Biochemist: The target is a bacterial protein annotated as a coenzyme Q-binding protein COQ10 START domain-containing protein, and the binder is a nanobody.

Target sequence: MKSTVEKKDRYNWCVTGTLDTHLSSSDLWNIISRPSNLELFHPFCDKNPVIAWPGVGSIDQIFYYSGLVLERNFISWIENKGYDLLIGKKNGELSFVSWQIKENGGGSKLSVSIYPYAYNKGRKLINILPYLLVVKPILTSYINSVMKGLEHYINTNRKVKKNQFGNHKFFSN

Starting nanobody: EVQLVESGGGLVQAGESLRLSCAASGSRSLFIFMGWYRQPPGKQREGVAAISWDGLIFYAESVKGRFAISKANAKNTVYLQMNSLRPEDTAVYYCKVLDMVQYYWGQGTQVTVSS

Backbone model:
Amino acid sequence: MKSTVEKKDRYNWCVTGTLDTHLSSSDLWNIISRPSNLELFHPFCDKNPVIAWPGVGSIDQIFYYSGLVLERNFISWIENKGYDLLIGKKNGELSFVSWQIKENGGGSKLSVSIYPYAYNKGRKLINILPYLLVVKPILTSYINSVMKGLEHYINTNRKVKKNQFGNHKFFSN
Amino acid sequence: EVQLVESGGGLVQAGESLRLSCAASGSRSLFIFMGWYRQPPGKQREGVAAISWDGLIFYAESVKGRFAISKANAKNTVYLQMNSLRPEDTAVYYCKVLDMVQYYWGQGTQVTVSS
């Protein structure tokens, strides 16, 4: 039996990006629950086609400008609260990602936590230095740009441009 | 698909040196780590050395000071210089590379160090 809690508990560490916004939880949810929503705000995403949408069992793809293609498989989906997903190459190793919305006064706060596959499963002492020195900085740069993209889209209602907040060697190069 | 071609293994006497190489091919292969693992006879596979895309180097304690890892970025190739070899270094040596999402393993090359 596989579950969100079981997958999450098998990863040692995560990288989290956050965004505080004036939007209500429901207005923020309406953005991140649209089909192909990454095309609106993700600065490294060229195309975000949907295979199945919405809800648990949703599947989409991210075509990064680098040529990397990943598939997202949604395993938790709670209206106005967020979703959890597994992401990887088709038939490849899986990373876990959680998108969570919380009420915050009259607005809301988004947290996106990435639990990567690389150097992040099994023995902590063997993995900690490669993770902290290499994997974490790469993903921190990545998620910070995505949060800036979402903020830009919310504030301007305009699509984020390729590499608007800097290029990424591994995702947009 | 990523393809790894390993070379440089063989039979040597204790105290001698060998240099392993592993060339990775694929037009979309950008690796965050490249490295070497080994499997001694009858034992579990263990890490030997790794080098990150930006040049950080990691060694197993048992090989520190004797082995040197390096890479040639233009050729997508990683090397392992093995000096002062000992019989306990006898193993199948495997190249391992990591892109952003998964690992790829080479087929392995035998290194045998006789006393």

How does it sit?

Structural biologist: Numbering each chain sequentially, without an antibody scheme, CDR1 and CDR2 cover the target's helical residues from Leu129 to Ile138 and its loop at Lys169 and Phe170. CDR3 reaches Lys89 and the Tyr117 to Tyr119 loop. The structures are computed, so every binding effect is a prediction rather than a measurement.

Biochemist: The starting design is our first parent. Its CDR3 Leu98 rests against the target's Ala118 and Tyr119. How is binding affected by Leu98→Arg?

Structural biologist: Very negatively, by prediction, so the parent stays. No reliable binding pose emerges. A long, charged side chain probably suits this uncharged patch poorly.

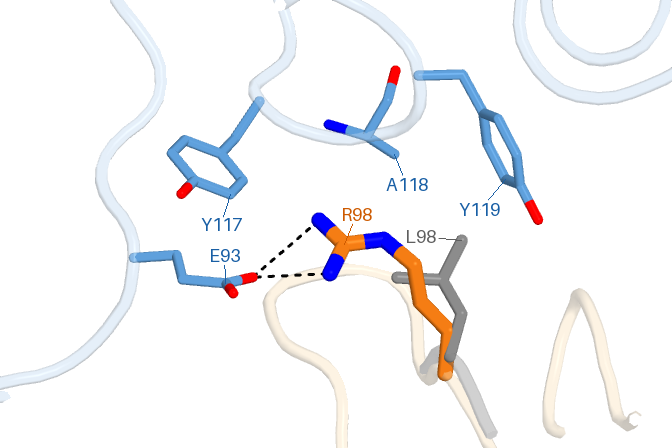
Leu98→Arg near the target's Ala118 and Tyr119, with the old side chain gray, the new one orange and target residues blue. These views use one predicted model apiece and draw its polar contacts as dashes; a bond that most other predictions lack is treated as absent in the text.

Biochemist: CDR1's Ile32 touches the target's Ile138 and Phe170. Would Ile32→Pro be worth keeping?

Structural biologist: No, predicted binding declines sharply and the pose becomes uncertain. Proline has less reach and restricts the backbone, either of which could spoil the fit.

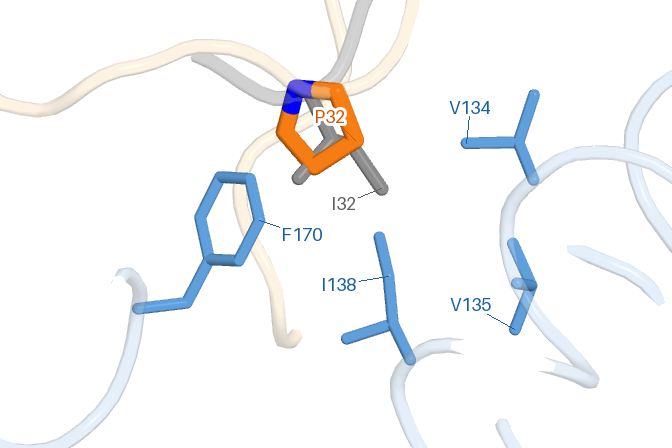
Ile32→Pro near the target's Ile138 and Phe170.

Biochemist: CDR1's Phe33 meets the target's Tyr119, Pro130 and Val134, CDR2's Leu56 meets its Leu133, and Leu98 its Ala118 and Tyr119. True or false: Phe33→Asn, Leu56→Met and Leu98→Phe together favor binding.

Structural biologist: False; they are predicted to disfavor it strongly, leaving no dependable pose. Asparagine gives up a broad hydrophobic face, but the mutations can't be judged separately.

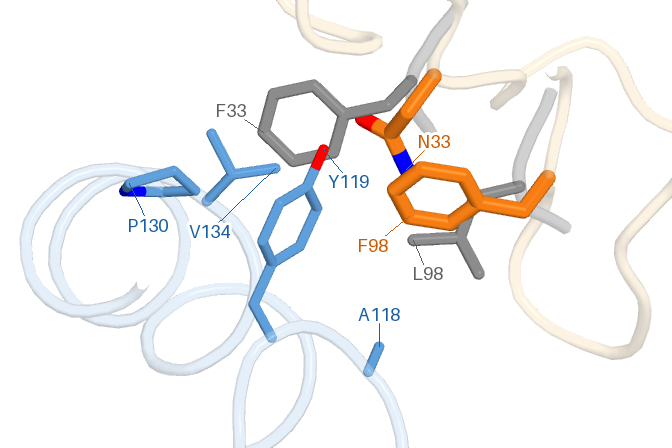
Leu98→Phe and Phe33→Asn overlaid on the parent's pose, near the target's Ala118, Tyr119, Pro130 and Val134.

Biochemist: CDR2's Phe58 lies on the target's Leu129, Pro130 and Leu133. Is Phe58→Trp likely to hurt the interaction?

Structural biologist: Yes, it is expected to hurt badly. The candidate can't be placed confidently; perhaps the larger indole fits this helix surface less well than a phenyl ring.

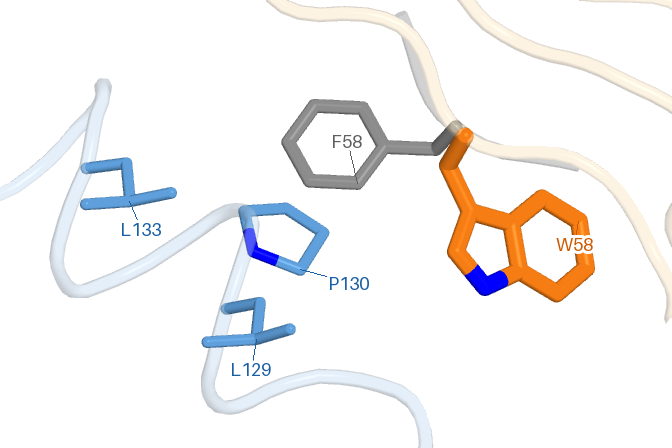
Phe58→Trp overlaid on the parent's pose, near the target's Leu129, Pro130 and Leu133.

Biochemist: Back at the target's Ala118 and Tyr119, does Leu98→Ile cost us anything?

Structural biologist: Yes, much of the predicted binding, and any clear pose. Isoleucine is just as greasy but branches next to the backbone, so shape seems to matter here.

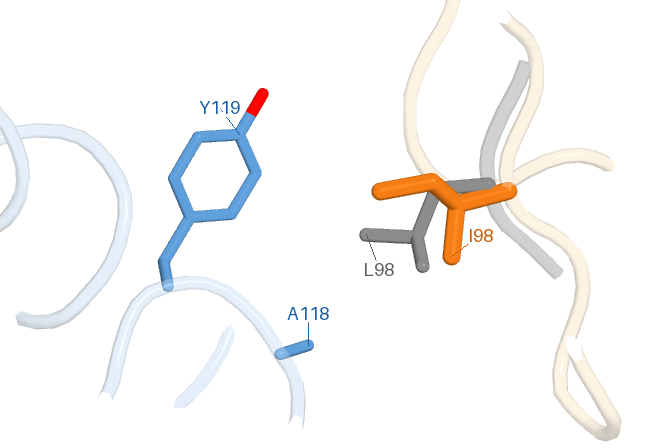
Leu98→Ile overlaid on the parent's pose, near the target's Ala118 and Tyr119.

Biochemist: In CDR3, Val101 touches the target's Leu70 and Lys89, while Tyr103 lies against its Tyr117 and hydrogen-bonds to its Tyr119 backbone. How do Val101→Leu and Tyr103→Val, with Phe33→Ser at the target's Tyr119, Pro130 and Val134, affect binding?

Structural biologist: The prediction is strongly negative, with the pose unresolved. Losing two aromatic rings may contribute, though neither loss is isolated.

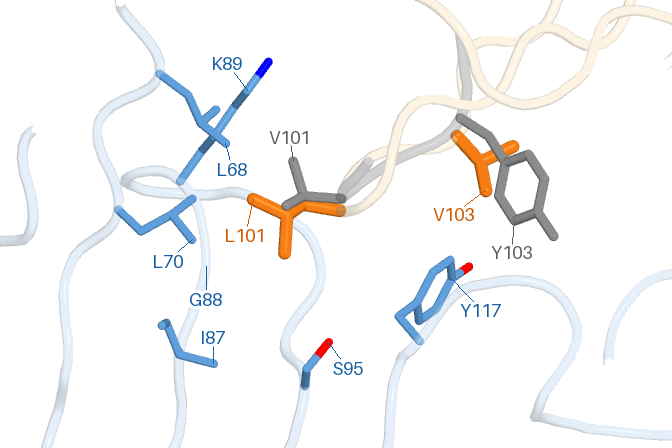
Val101→Leu and Tyr103→Val near the target's Leu70, Lys89 and Tyr117.

Biochemist: CDR2's Trp53 leans on the target's Lys169 and Phe170. Would Trp53→Gln be worth adopting?

Structural biologist: No, computed binding falls steeply and no convincing pose remains. A flexible amide probably can't replace an aromatic face against phenylalanine and lysine's hydrocarbon stem.

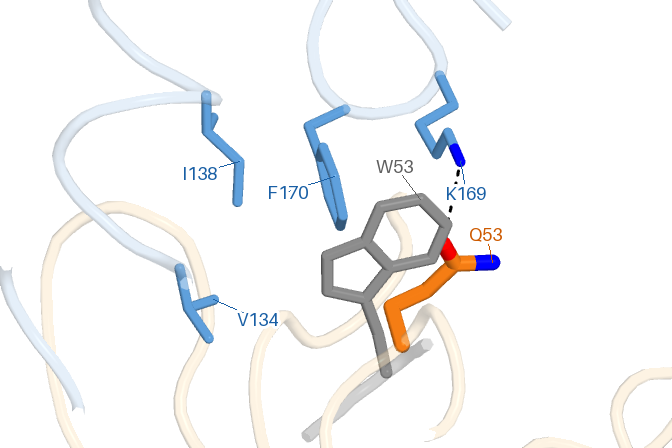
Trp53→Gln near the target's Lys169 and Phe170.

Biochemist: Leu56 touches only the target's Leu133. True or false: Leu56→Ala favors binding.

Structural biologist: False; predicted binding is far weaker, and the placement is unreliable. A methyl group likely falls short of that leucine, suggesting even this small contact matters.

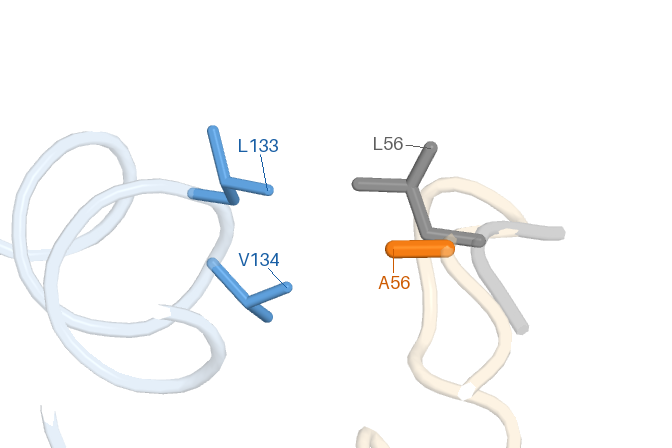
Leu56→Ala overlaid on the parent's pose, near the target's Leu133 and Val134.

Biochemist: CDR1's Leu30 touches the target's Lys169 and Phe170, CDR2's Ser52 its Val134, and Phe58 its Leu129, Pro130 and Leu133. Are Leu30→Tyr, Ser52→Thr and Phe58→Asp likely to hurt?

Structural biologist: Yes, predicted binding is weaker, without a trustworthy pose. A carboxylate on that hydrophobic helix is a plausible cause, but the other mutations may contribute.

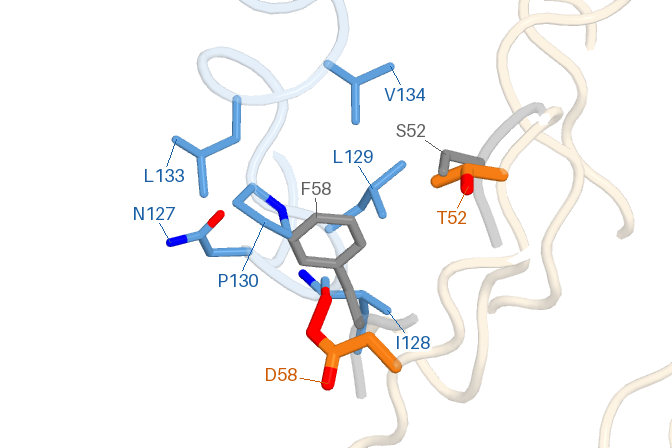
Phe58→Asp and Ser52→Thr near the target's Leu129, Pro130, Leu133 and Val134.

Biochemist: Ile32 meets the target's Ile138 and Phe170, Tyr103 its Tyr117 and Tyr119, and CDR3's Tyr104 hydrogen-bonds to its Lys89. Do Ile32→Tyr, Tyr103→Ala and Tyr104→Ala cost us anything?

Structural biologist: Yes, the predicted loss is large and the pose uncertain. The alanine side chains can't hydrogen-bond, and Tyr32 may crowd its site; I can't separate those effects.

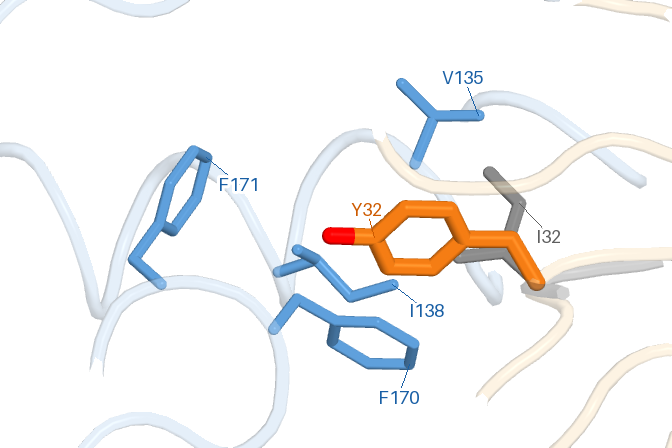
Ile32→Tyr overlaid on the parent's pose, near the target's Ile138 and Phe170.

Biochemist: The parent is still the starting design. Its CDR3 Met100 sits against the target's Ile138, Phe170 and Phe171. How is binding affected by Met100→Ile?

Structural biologist: Positively, by prediction, and this candidate becomes the parent. Ile100 keeps the target's Ile138 and Phe171 but loses Phe170, so the contacts alone don't explain the gain. A less flexible hydrophobic side chain may settle more readily here.

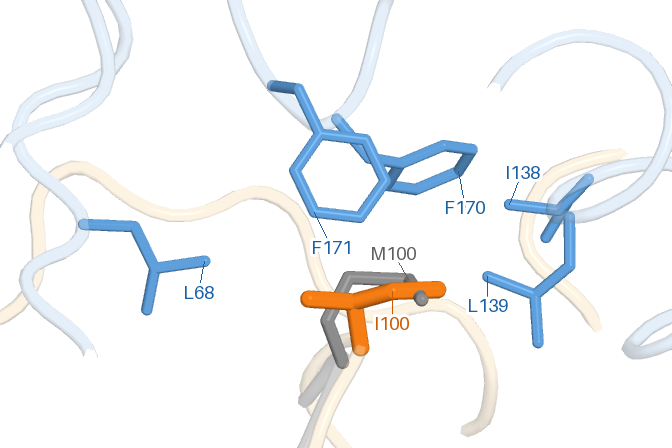
Met100→Ile near the target's Ile138, Phe170 and Phe171.

Biochemist: CDR3's Asp99 forms a salt bridge with the target's Lys89. Would Asp99→Gly be worth keeping?

Structural biologist: No, predicted binding declines. Gly99 makes no persistent contact, and neighboring Ile100 loses the target's Ile138. Removing the side chain altogether may leave the loop too flexible.

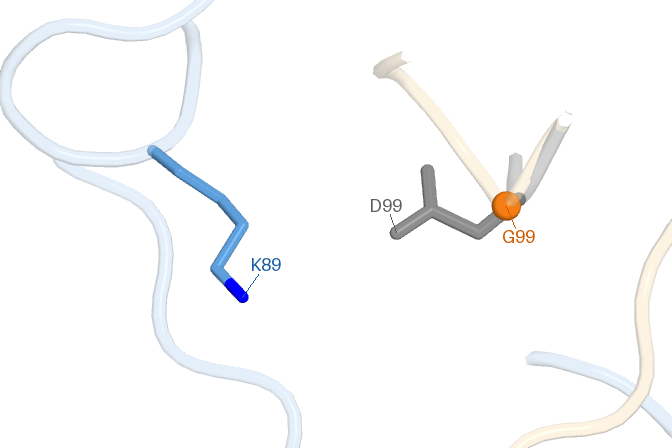
Asp99→Gly near the target's Lys89.

Biochemist: Ile32 faces the target's Ile138 and Phe170, Leu56 its Leu133, and Tyr103 its Tyr117 and Tyr119. True or false: Ile32→Phe, Leu56→Lys and Tyr103→Asp together favor binding.

Structural biologist: False; modelled binding is much poorer, with no settled pose. Extra bulk at 32 or charge at 56 could disturb hydrophobic packing, but no single mutation can be blamed.

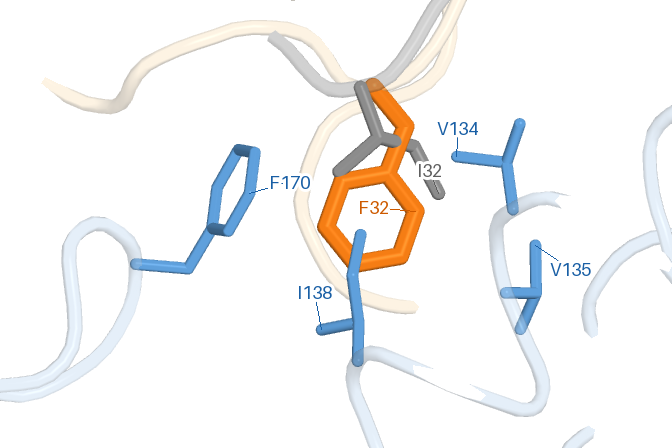
Ile32→Phe near the target's Ile138 and Phe170.

Biochemist: Leu30 touches the target's Lys169 and Phe170, Ile100 its Ile138 and Phe171, and CDR3's Gln102 its Lys89 and Glu93. Are Leu30→Glu, Ile100→Trp and Gln102→Arg likely to hurt?

Structural biologist: Yes, severely in the prediction, and no credible pose appears. The new charges have potential partners nearby, but pairing isn't guaranteed, and tryptophan may be too bulky. The cause stays open.

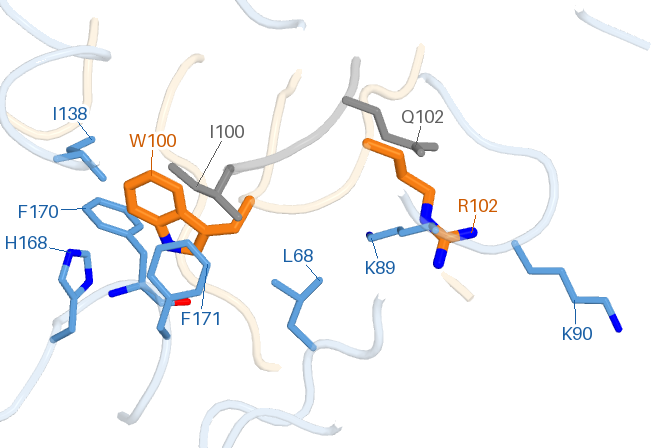
Ile100→Trp and Gln102→Arg overlaid on the parent's pose, near the target's Lys89, Ile138 and Phe171.

Biochemist: Returning to the salt bridge with the target's Lys89, does Asp99→Gln cost us anything?

Structural biologist: No real cost; predicted binding holds, and the parent stays. Gln99 only grazes that lysine. Leu98, Ile100 and Val101 lose the target's Tyr119, Ile138 and Lys89 respectively, while Phe58 gains its Val134 and Tyr103 its Ala118. Glycine and glutamine both give up the salt bridge, so having a side chain may matter more than its charge.

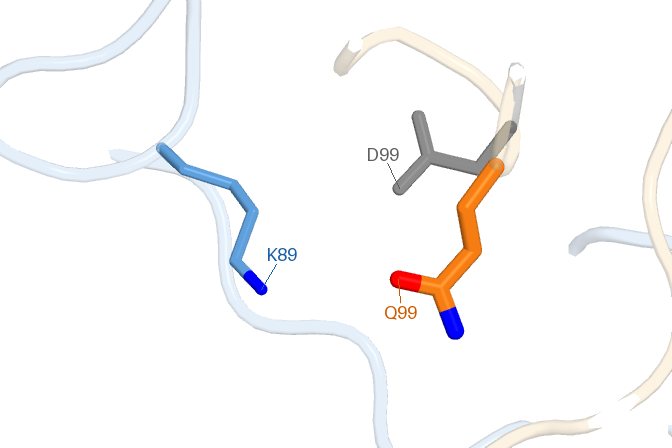
Asp99→Gln near the target's Lys89.

Biochemist: Leu30 and Trp53 both touch the target's Lys169 and Phe170, and Tyr103 its Tyr117 and Tyr119 backbone. How is binding affected by Leu30→Pro, Trp53→Tyr and Tyr103→Asp?

Structural biologist: Very positively, by prediction, making this the new parent. Pro30 retains leucine's contacts and may stiffen CDR1. Tyr53 stays aromatic, keeps tryptophan's contacts and adds the target's Val134 and Ile138. Asp103 loses the bond to the target's Tyr119 but touches and hydrogen-bonds to its Tyr117, despite lying near its like-charged Glu93. No mutation earns sole credit, and Asp103 also appeared in a much poorer candidate.

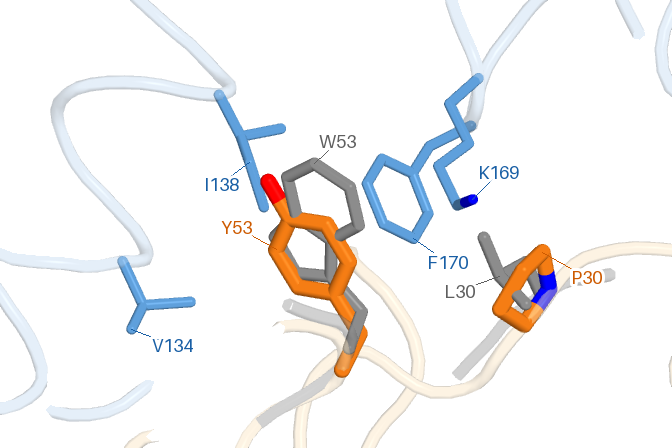
Trp53→Tyr and Leu30→Pro near the target's Val134, Ile138, Lys169 and Phe170.

Biochemist: In CDR1, Arg28 touches the target's Gly67 and hydrogen-bonds to its Ser66 backbone, while Ser29 brushes its Phe170. Leu98 still meets its Ala118 and Tyr119. Would Arg28→Lys, Ser29→Phe and Leu98→Met be worth keeping?

Structural biologist: Not especially; predicted binding barely changes, so the parent stays. Lys28 has no lasting contact, Phe29 reaches the target's Gly67 and Leu68, and Met98 adds its Tyr117 to leucine's contacts. Gln102 and Asp103 gain backbone hydrogen bonds to that tyrosine. Gains and losses may cancel. Methionine, uncharged and unbranched, seems tolerable in this combination.

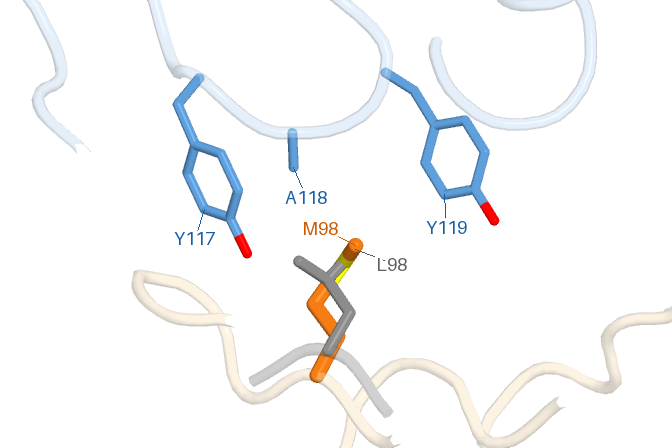
Leu98→Met near the target's Tyr117, Ala118 and Tyr119.

Biochemist: Phe33 meets the target's Tyr119, Pro130 and Val134, Gln102 its Glu93, and Asp103 its Tyr117. True or false: Phe33→Tyr, Gln102→Tyr and Asp103→Tyr together favor binding.

Structural biologist: False; predicted binding drops heavily and the pose is no longer clear. Earlier parents accommodated Tyr103, so a hydroxyl at 33 or bulk at 102 may be the trouble, though neither is isolated.

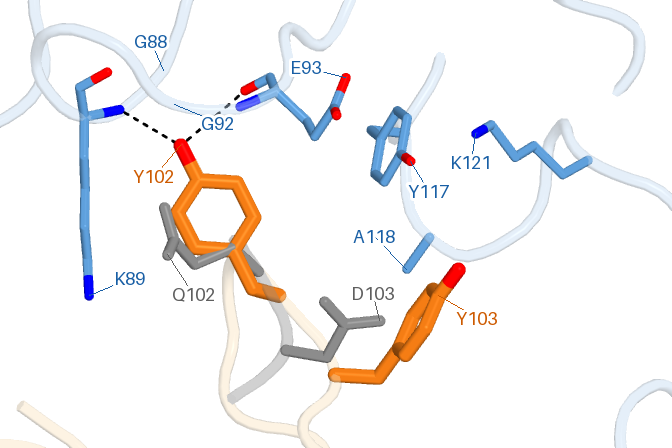
Gln102→Tyr and Asp103→Tyr near the target's Lys89, Glu93 and Tyr117.

Biochemist: Which design comes out best overall?

Structural biologist: The one carrying Leu30→Pro, Trp53→Tyr, Met100→Ile and Tyr103→Asp. Its interface is confidently modelled, and its predicted binding is far better than the starting design's.

Final nanobody: EVQLVESGGGLVQAGESLRLSCAASGSRSPFIFMGWYRQPPGKQREGVAAISYDGLIFYAESVKGRFAISKANAKNTVYLQMNSLRPEDTAVYYCKVLDIVQDYWGQGTQVTVSS

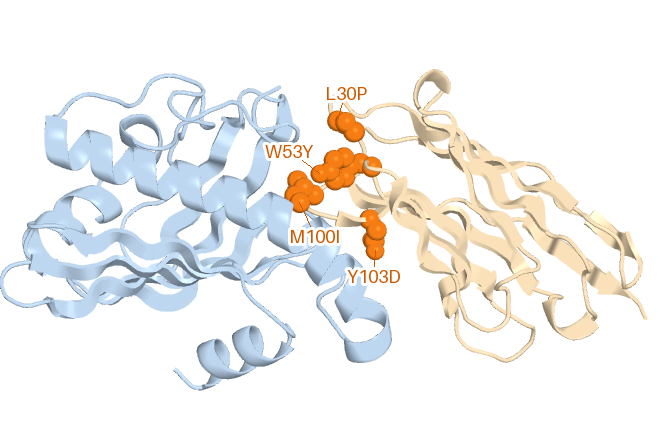
The final complex, with the target pale blue, the binder pale orange and side chains that differ from the start as orange spheres.

Biochemist: What does this target want from a binder?

Structural biologist: The predictions favor closely fitted hydrophobic side chains. Against the target's helical surface and Phe170 loop, that means Ile32, Leu56, Phe58 and an aromatic at 53, with Tyr53 alongside Pro30 in the best design. Ile100 suits the target's Ile138, Leu139 and Phe171. Phe33 spans its Tyr119, Pro130 and Val134, and every candidate replacing it fares badly, although always with other mutations present. Position 98 favors leucine, or perhaps methionine, against the target's Ala118 and Tyr119.

The polar contacts look more adaptable. Aspartate or glutamine serves at 99, near the target's Lys89, and the best design has Tyr104 hydrogen-bonding to that lysine and Asp103 to the target's Tyr117. The clearest things to avoid are proline at 32, glutamine at 53, alanine at 56, tryptophan at 58, arginine or isoleucine at 98, and glycine at 99, each of which lowers predicted binding on its own.